User: What surface does this 72-residue minibinder cover on archaeal ribonuclease P protein component 2?

Target: MKDKPLPKSLREKKRYIAFQAYGQGIDQKAIGKAIYTSAGRLLGRLEMAKAGISIITFDEKTKKGILRVSTKYADHAKASLLFIQSIDDQETIVHSLVSSGMLKKAKAVLV

Starting binder: QSELEKLLKILAKQFKKALKVIIKLLIERREEREENGDDDDDDEEEIKEFLKEAIQIYKQQKKILVKFMKNQ

Predicted starting complex, target first:
């Protein structure tokens, strides 16, 4: 028995998007829910499943974080950040900082 | 403030890109509906409503950003 892994060219490619939030009392669960909700409104259920958005990290003091998303949907994920208007009834702004295929490069902007 | 001006420029640039992404998505969905025989003639109105909503969101986000920078 031998199961061969998929070639690199067939594996799903991911982007890491560093982002910045403005607002009060934002924790990782709250920002993650807001991002999923906004992206879901934009993409719909089927495309949202393909996008595979996950929150990698979020610093509650600086309000900077990193999300991972399928490369095909990276631009949609970035767009969805801008349509977040509130979290827990607090006015909120979220925007991207950088996008990279390398987690290390995205993490570099989280000082 | 110079920092506020930088952030306003970032917001404007990213919102412009976001609008292009979303308009493309709406057009692609209209084309998909047409291929499947779904003759929904509200596609132009949907795009108009999206643009109206997007403009209001952008205006609100500028106001909120100014507040955040003033209340630092």
């Amino acid at each position: 028995m031998k199961d061969k892994p998929l070639p690199k060219s067939l594996r799903e490619k991911k982007r890491y998007i560093a982002f910045q939030a403005y607002g009060q009392g934002i924790d990782q669960k709250a920002i993650g829910k807001a991002i999923y909700t906004s992206a879901g409104r934009l993409l719909g259920r089927l495309e949202m499943a393909k996008a595979g958005i996950s929150i990698i990290t979020f610093d509650e003091k600086t309000k900077k974080g990193i999300l991972r998303v399928s490369t095909k949907y990276a631009d949609h994920a970035k767009a969805s950040l801008l349509f977040i208007q509130s979290i827990d009834d607090q006015e909120t702004i979220v925007h991207s900082l950088v996008s990279s295929g390398m987690l290390k490069k995205a993490k570099a902007v989280l000082v | 403030q110079s920092e506020l001006e930088k952030l306003l420029k970032i917001l404007a640039k990213q919102f412009k890109k976001a609008l292009k992404v979303i308009i493309k998505l709406l057009i692609e969905r209209r084309e998909e509906r047409e291929e499947n025989g779904d003759d929904d003639d509200d596609d132009e109105e949907e795009i108009k409503e999206f643009l109206k909503e997007a403009i209001q969101i952008y205006k609100q986000q500028k106001k909120i950003l100014v507040k955040f920078m003033k209340n630092q």

Advisor: Two binder helices cover a hydrophobic patch running from the target's helical residues L42, A79, L82 and F83 to its strand residues Y22 and I93, with the charged R41, D75 and E91 nearby. All structures and binding changes here come from computation, not measurement. Each candidate edits the binder and is compared with the reference, the best design so far.

User: What happens with R29L and F68Y?

Advisor: R29, in the binder's first helix, hydrogen-bonds to the backbone of target L42 and L43. F68, in the second, rests against target Y22, G23, E91 and I93. The candidate ranks worse. L29 finds no lasting contact, and Y68 keeps only Y22 and G23, so either loss could be responsible.

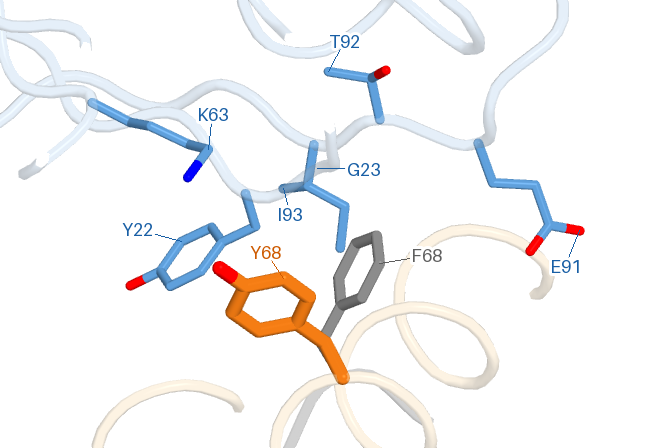
F68Y near target Y22, G23, E91 and I93, with the old side chain gray, the new one orange and target residues blue. In every panel, a dashed line is a polar contact in that particular model; only those that persist from model to model count as bonds in the text.

User: And R29F with A54G?

Advisor: R29 makes those backbone bonds, while A54 in the second helix touches target F83. Predicted affinity decreases. Phenylalanine cannot supply the hydrogen bonds, G54 hardly reaches F83, and binder F15 also loses that ring. Both sites may contribute.

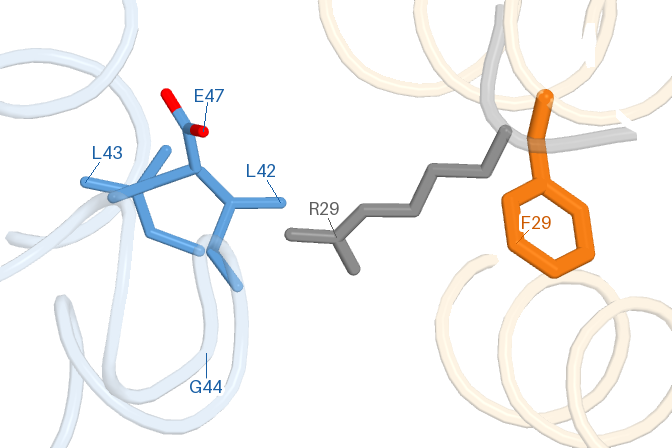
R29F beside target L42, L43, G44 and E47.

User: What about V21I and E53R?

Advisor: V21 in the first helix lies against target D75 and H76, and E53 in the second forms a salt bridge with target R41. The ranking is essentially unchanged, so the reference stays. I21 keeps both contacts. R53 puts a positive charge near R41, and the contacts don't explain why no penalty shows.

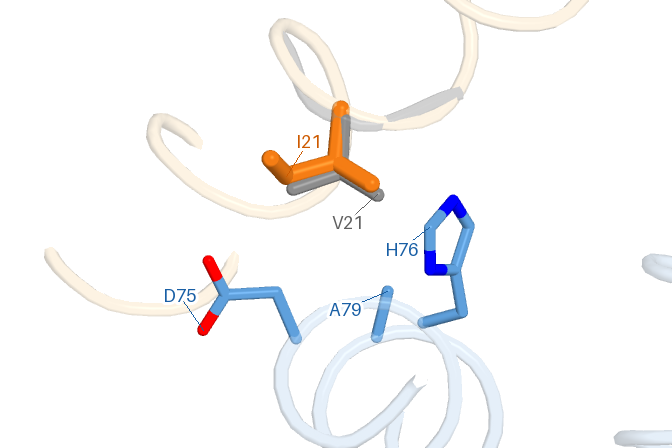
V21I beside target D75, H76 and A79.

User: How do L7I and L65I fare?

Advisor: L7 in the first helix touches target Y22, and L65 in the second touches target I93. Predicted binding stays about level, and neither edit is kept. Both contacts survive and I65 also reaches Y22, suggesting that isoleucine is an adequate substitute of the same size.

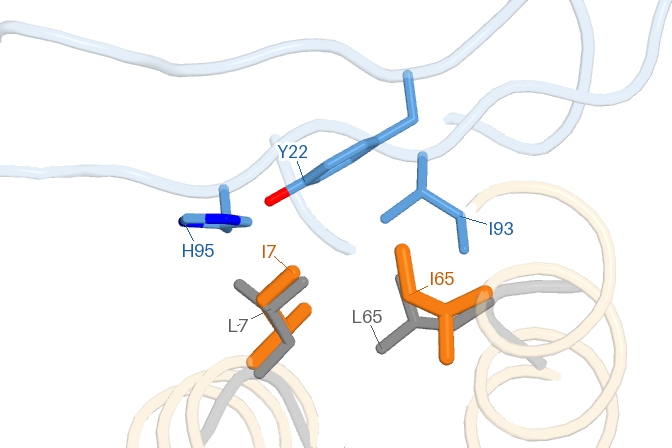
L65I and L7I with target Y22, I93 and H95.

User: What do A18V and I57T do?

Advisor: A18 in the first helix sits on target A79, and I57 in the second on target F83 and Q85. The modelled interface deteriorates sharply. V18 additionally touches target L82 and F83, but binder Q14 and F15 lose their respective contacts with them. T57 hydrogen-bonds to Q85 and leaves F83. Valine may crowd a tight spot, while threonine removes hydrophobic cover.

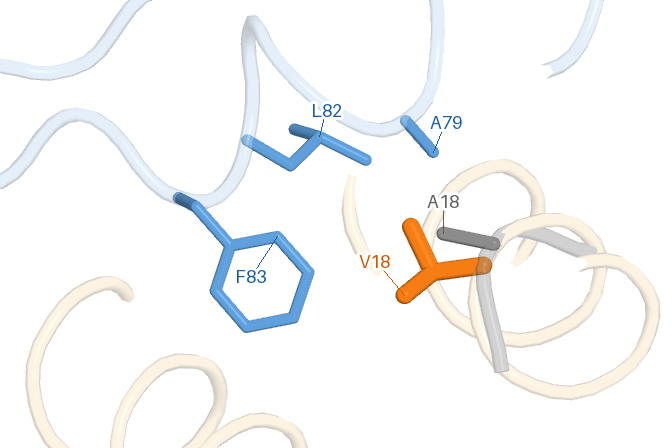
A18V among target A79, L82 and F83.

User: And Q14H with L65V?

Advisor: Q14 in the first helix touches target L82 and hydrogen-bonds to both the backbone and side chain of target S96. L65 meets target I93. This candidate is predicted to bind more weakly. H14 loses the bond to the serine side chain, and the shorter V65 only grazes I93. Either could account for the decline.

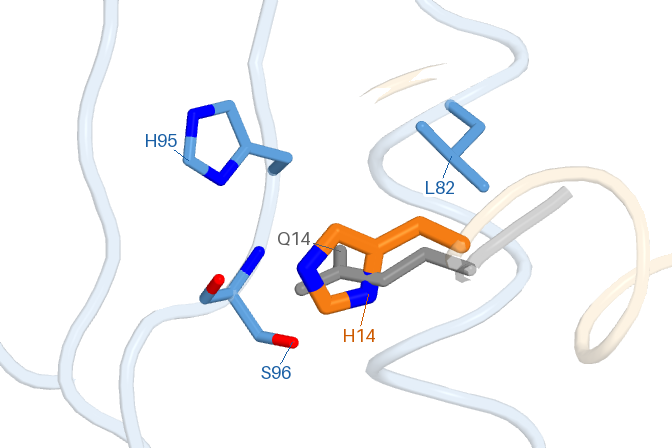
Q14H near target L82, H95 and S96.

User: What comes of A18D and L25M?

Advisor: A18 faces target A79, and L25, further along the same helix, contacts target L42. The candidate ranks far worse. M25 keeps L42 and adds target H76. D18 still meets A79, but several binder contacts with target L82 and F83 disappear as others form. Burying a charge against this nonpolar patch is the likelier problem.

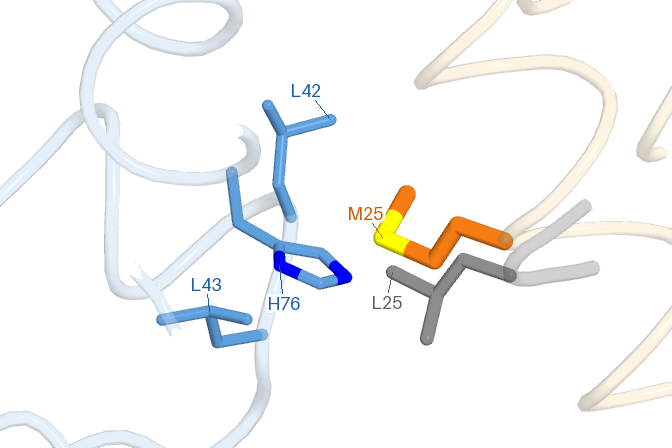
L25M beside target L42, L43 and H76.

User: What about V21T and F50M?

Advisor: V21 contacts target D75 and H76, and F50 in the second helix contacts target F83. Predicted affinity increases, making this the reference. T21 keeps its partners, while M50 spans target R41, L42 and F83. Salt bridges also appear from binder K17 to target D75 and from binder E46 to R41. Flexible methionine may follow the surface better, and threonine may suit its polar neighbours, though their effects aren't separated.

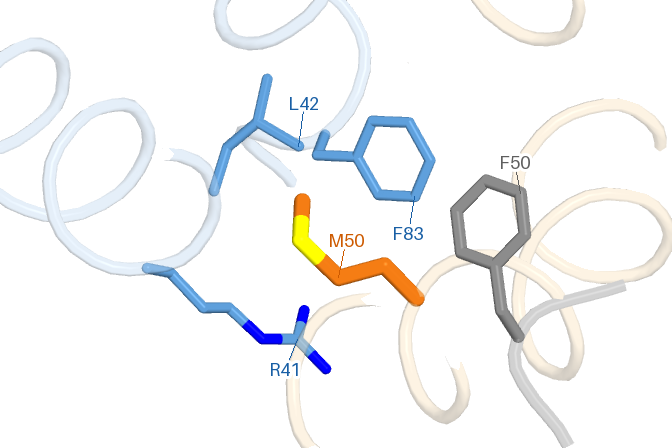
F50M with target R41, L42 and F83.

User: How do L7M and R29I compare with that?

Advisor: In this reference, L7 only brushes target Y22 and H95, and R29 bonds to the backbone of target L43. The pair ranks worse. M7 settles against H95, but I29 has no stable partner, and binder L25 loses contact with target H76. Removing arginine plausibly outweighs the added packing.

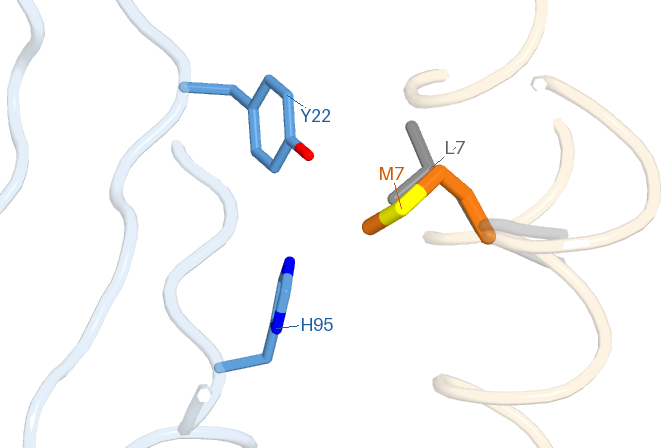
L7M near target Y22 and H95.

User: What happens with Q61N and I64L?

Advisor: Both sit in the second helix. Q61 bonds to the backbone of target L82 and touches target I93, while I64 lies on target E91 and I93. The modelled interface improves, and this candidate becomes the reference. N61 and L64 keep the same partners, so the contacts don't explain the gain. A subtler improvement in fit is possible.

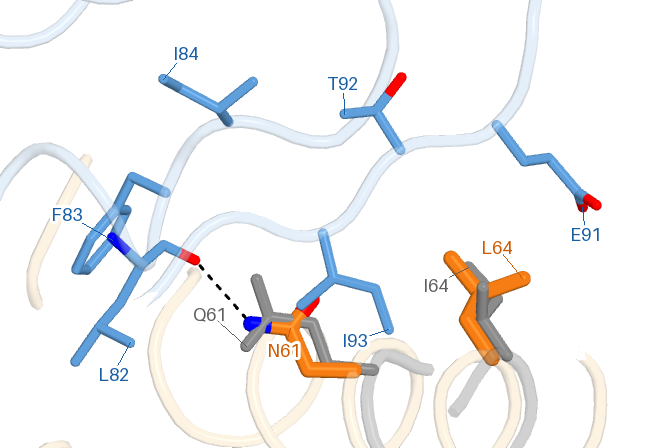
Q61N and I64L around target L82, I84, E91 and I93.

User: And D43L with L65M?

Advisor: Binder D43, in the second helix, skims target L43, G44 and R45, while L65 now rests on target Y22 and I93. Predicted binding is weaker. The new leucine makes no lasting contact, and M65 keeps both partners. Binder E46 and M50 let go of target R41, which may matter more than the contacts gained elsewhere.

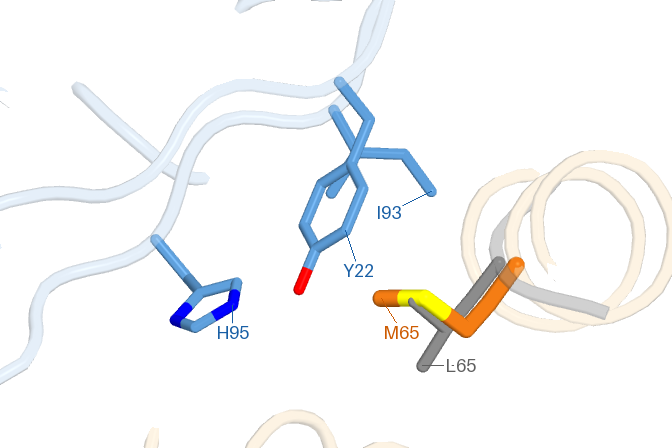
L65M beside target Y22, I93 and H95.

User: What do L25R and M50R do?

Advisor: L25 covers target L42 and H76, and M50 covers target R41, L42 and F83. Predicted affinity decreases steeply. R25 bonds to the backbone of target L42 and L43, while binder R29 loses its bond there. R50 gives up methionine's packing and sits near the positive R41. Lost hydrophobic cover and repulsion probably combine.

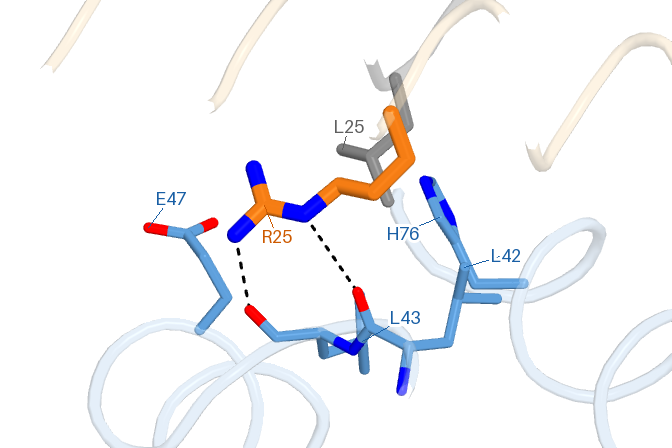
L25R among target L42, L43, E47 and H76.

User: How about R29Y and E49W?

Advisor: R29 bonds to the backbone of target L43, and E49 in the second helix scarcely reaches target R41. This ranks worse. Y29 preserves the bond and W49 leans on R41, but binder I22 loses target L42. The hydrogen bond alone may not replace arginine, although tryptophan could also be the cause.

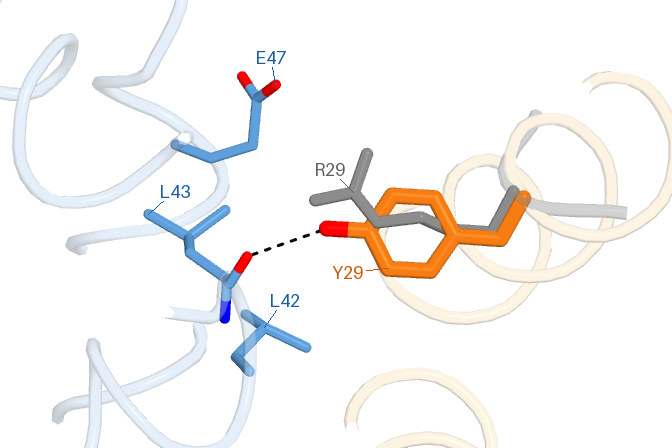
R29Y near target L42, L43 and E47.

User: What follows from T21N and L65F?

Advisor: T21 touches target D75 and H76, and L65 touches target Y22 and I93. The candidate is predicted to bind much more weakly. N21 retains only a glancing contact with D75, whereas F65 adds target H95. Lost packing at 21, an oversized ring at 65, or both could be at fault.

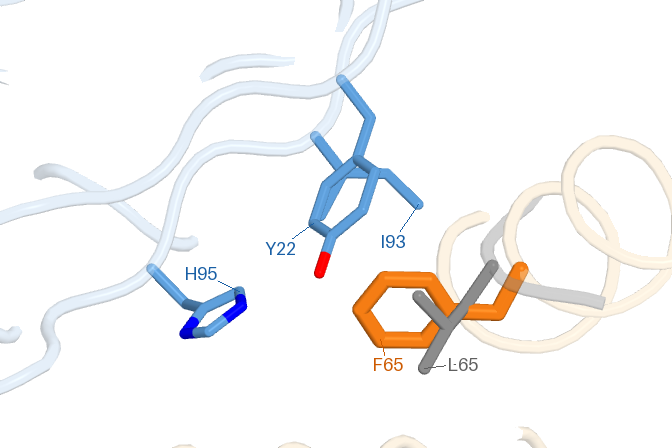
L65F with target Y22, I93 and H95.

User: And L7I together with E53R?

Advisor: L7 has marginal contact with target Y22 and H95, and E53 pairs with target R41. The modelled interface deteriorates. I7 packs against Y22, but R53 has no steady partner. The missing salt bridge is a plausible cause, yet both edits appear in earlier neutral candidates, so any cost seems to depend on context.

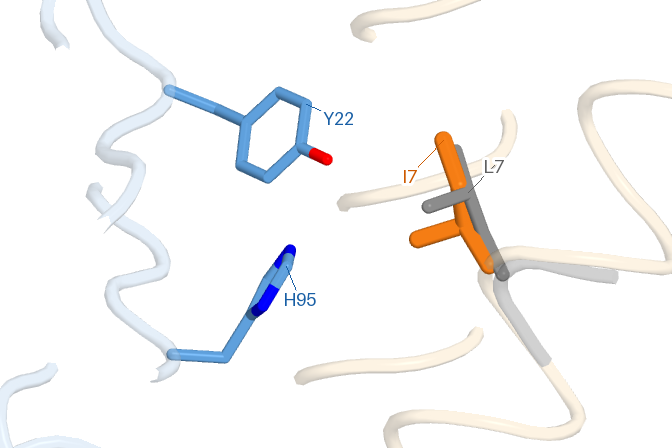
L7I beside target Y22 and H95.

User: What about L7M with I47R?

Advisor: L7 again just brushes the target, while I47 in the second helix sits against target L42. The candidate ranks far worse. M7 reaches target H95, but R47 makes no stable contact, and binder I22 loses L42 as well. Binder F15 also leaves target L82. A charge at 47 probably disturbs the surrounding hydrophobic packing.

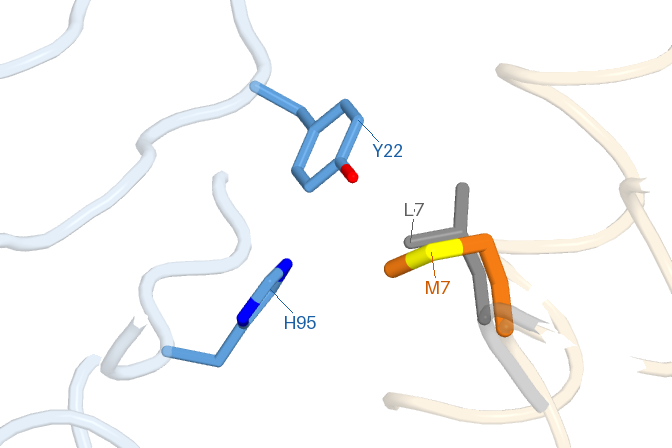
L7M with target Y22 and H95.

User: How do L19I and N61A fare?

Advisor: L19 in the first helix has no regular target contact. N61 bonds to the backbone of target L82 and touches target I93. Predicted affinity is about the same, and the reference stands. I19 stays out of contact, while A61 loses the bond and nearly loses I93, suggesting that this hydrogen bond is dispensable.

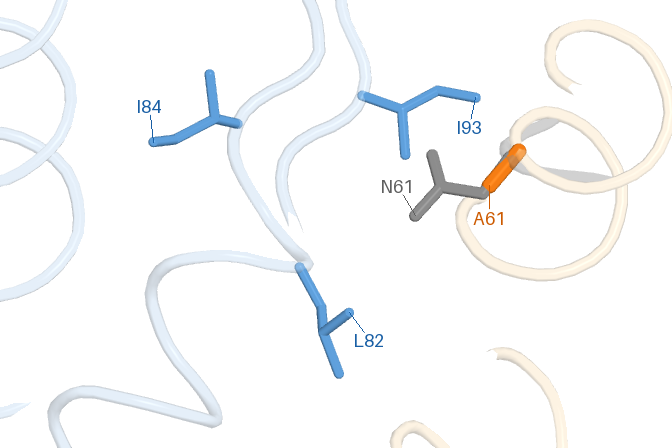
N61A near target L82, I84 and I93.

User: And I22M with E49K?

Advisor: Binder I22, in the first helix, lies on target L42 and F83, and E49 is at the fringe of target R41. The ranking hardly moves, so neither edit is carried forward. M22 preserves both contacts. K49 brings like charge near R41, perhaps tolerated because it sits at the periphery.

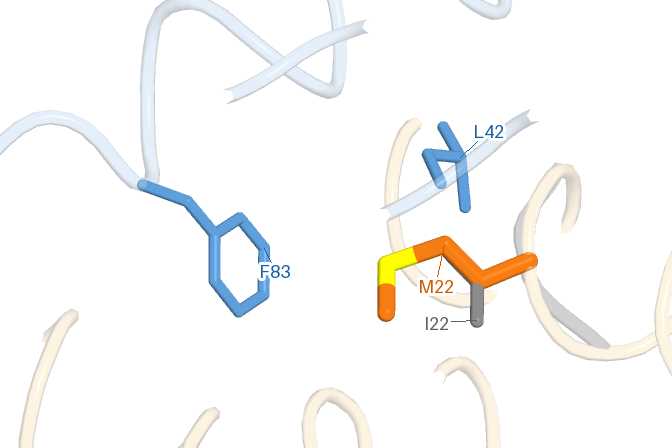
I22M beside target L42 and F83.

User: What happens with L25N and F68K?

Advisor: L25 contacts target L42 and H76, and F68 covers target Y22, G23, E91 and I93. The candidate is predicted to bind more weakly. N25 keeps its partners and bonds to the L42 backbone. K68 keeps Y22 and bonds to the E91 backbone, but leaves G23 and I93. The new hydrogen bonds apparently don't repay the lost hydrophobic surface.

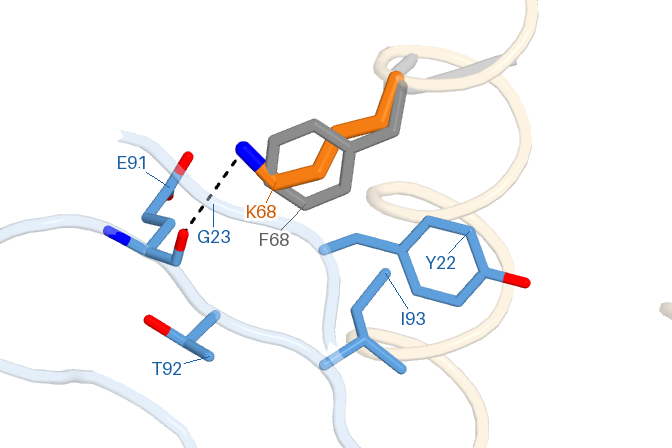
F68K among target Y22, G23, E91 and I93.

User: Which design ranks best overall?

Advisor: The one carrying V21T, F50M, Q61N and I64L. It ranks far better than the start, and its interface is predicted with confidence.

Final binder: QSELEKLLKILAKQFKKALKTIIKLLIERREEREENGDDDDDDEEEIKEMLKEAIQIYKQNKKLLVKFMKNQ

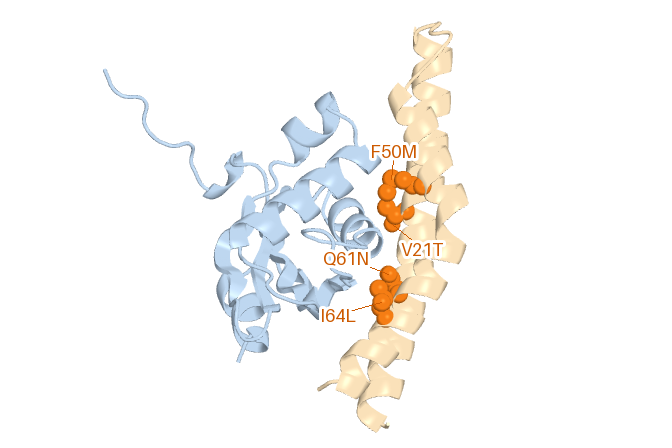
The final complex, with the target pale blue, the binder pale orange and side chains that differ from the start as orange spheres.

User: So what does this target want from a binder?

Advisor: The predictions favor well-fitted hydrophobic side chains flanked by polar contacts, though paired edits make each position's preference an inference. Binder I22, L25, I47, M50 and I57 together cover target L42 and F83, with F15 on target L82 and a small alanine at 18 against target A79. Over the target's strands, the favored set is leucine at 64, leucine or isoleucine at 65, and phenylalanine at 68.

Among polar positions, they favor Q14 bonding to target S96, threonine at 21 beside target D75 and H76, and R29 reaching the backbone of target L43. Binder K17 and K67 pair with target D75 and E91 respectively, and binder E46 and E53 with target R41. Position 61 accepts asparagine or alanine.

The predictions argue against enlarging 18, placing charges at 18, 25, 47, 50 or 68, replacing R29, and trading hydrophobic cover for extra hydrogen bonds.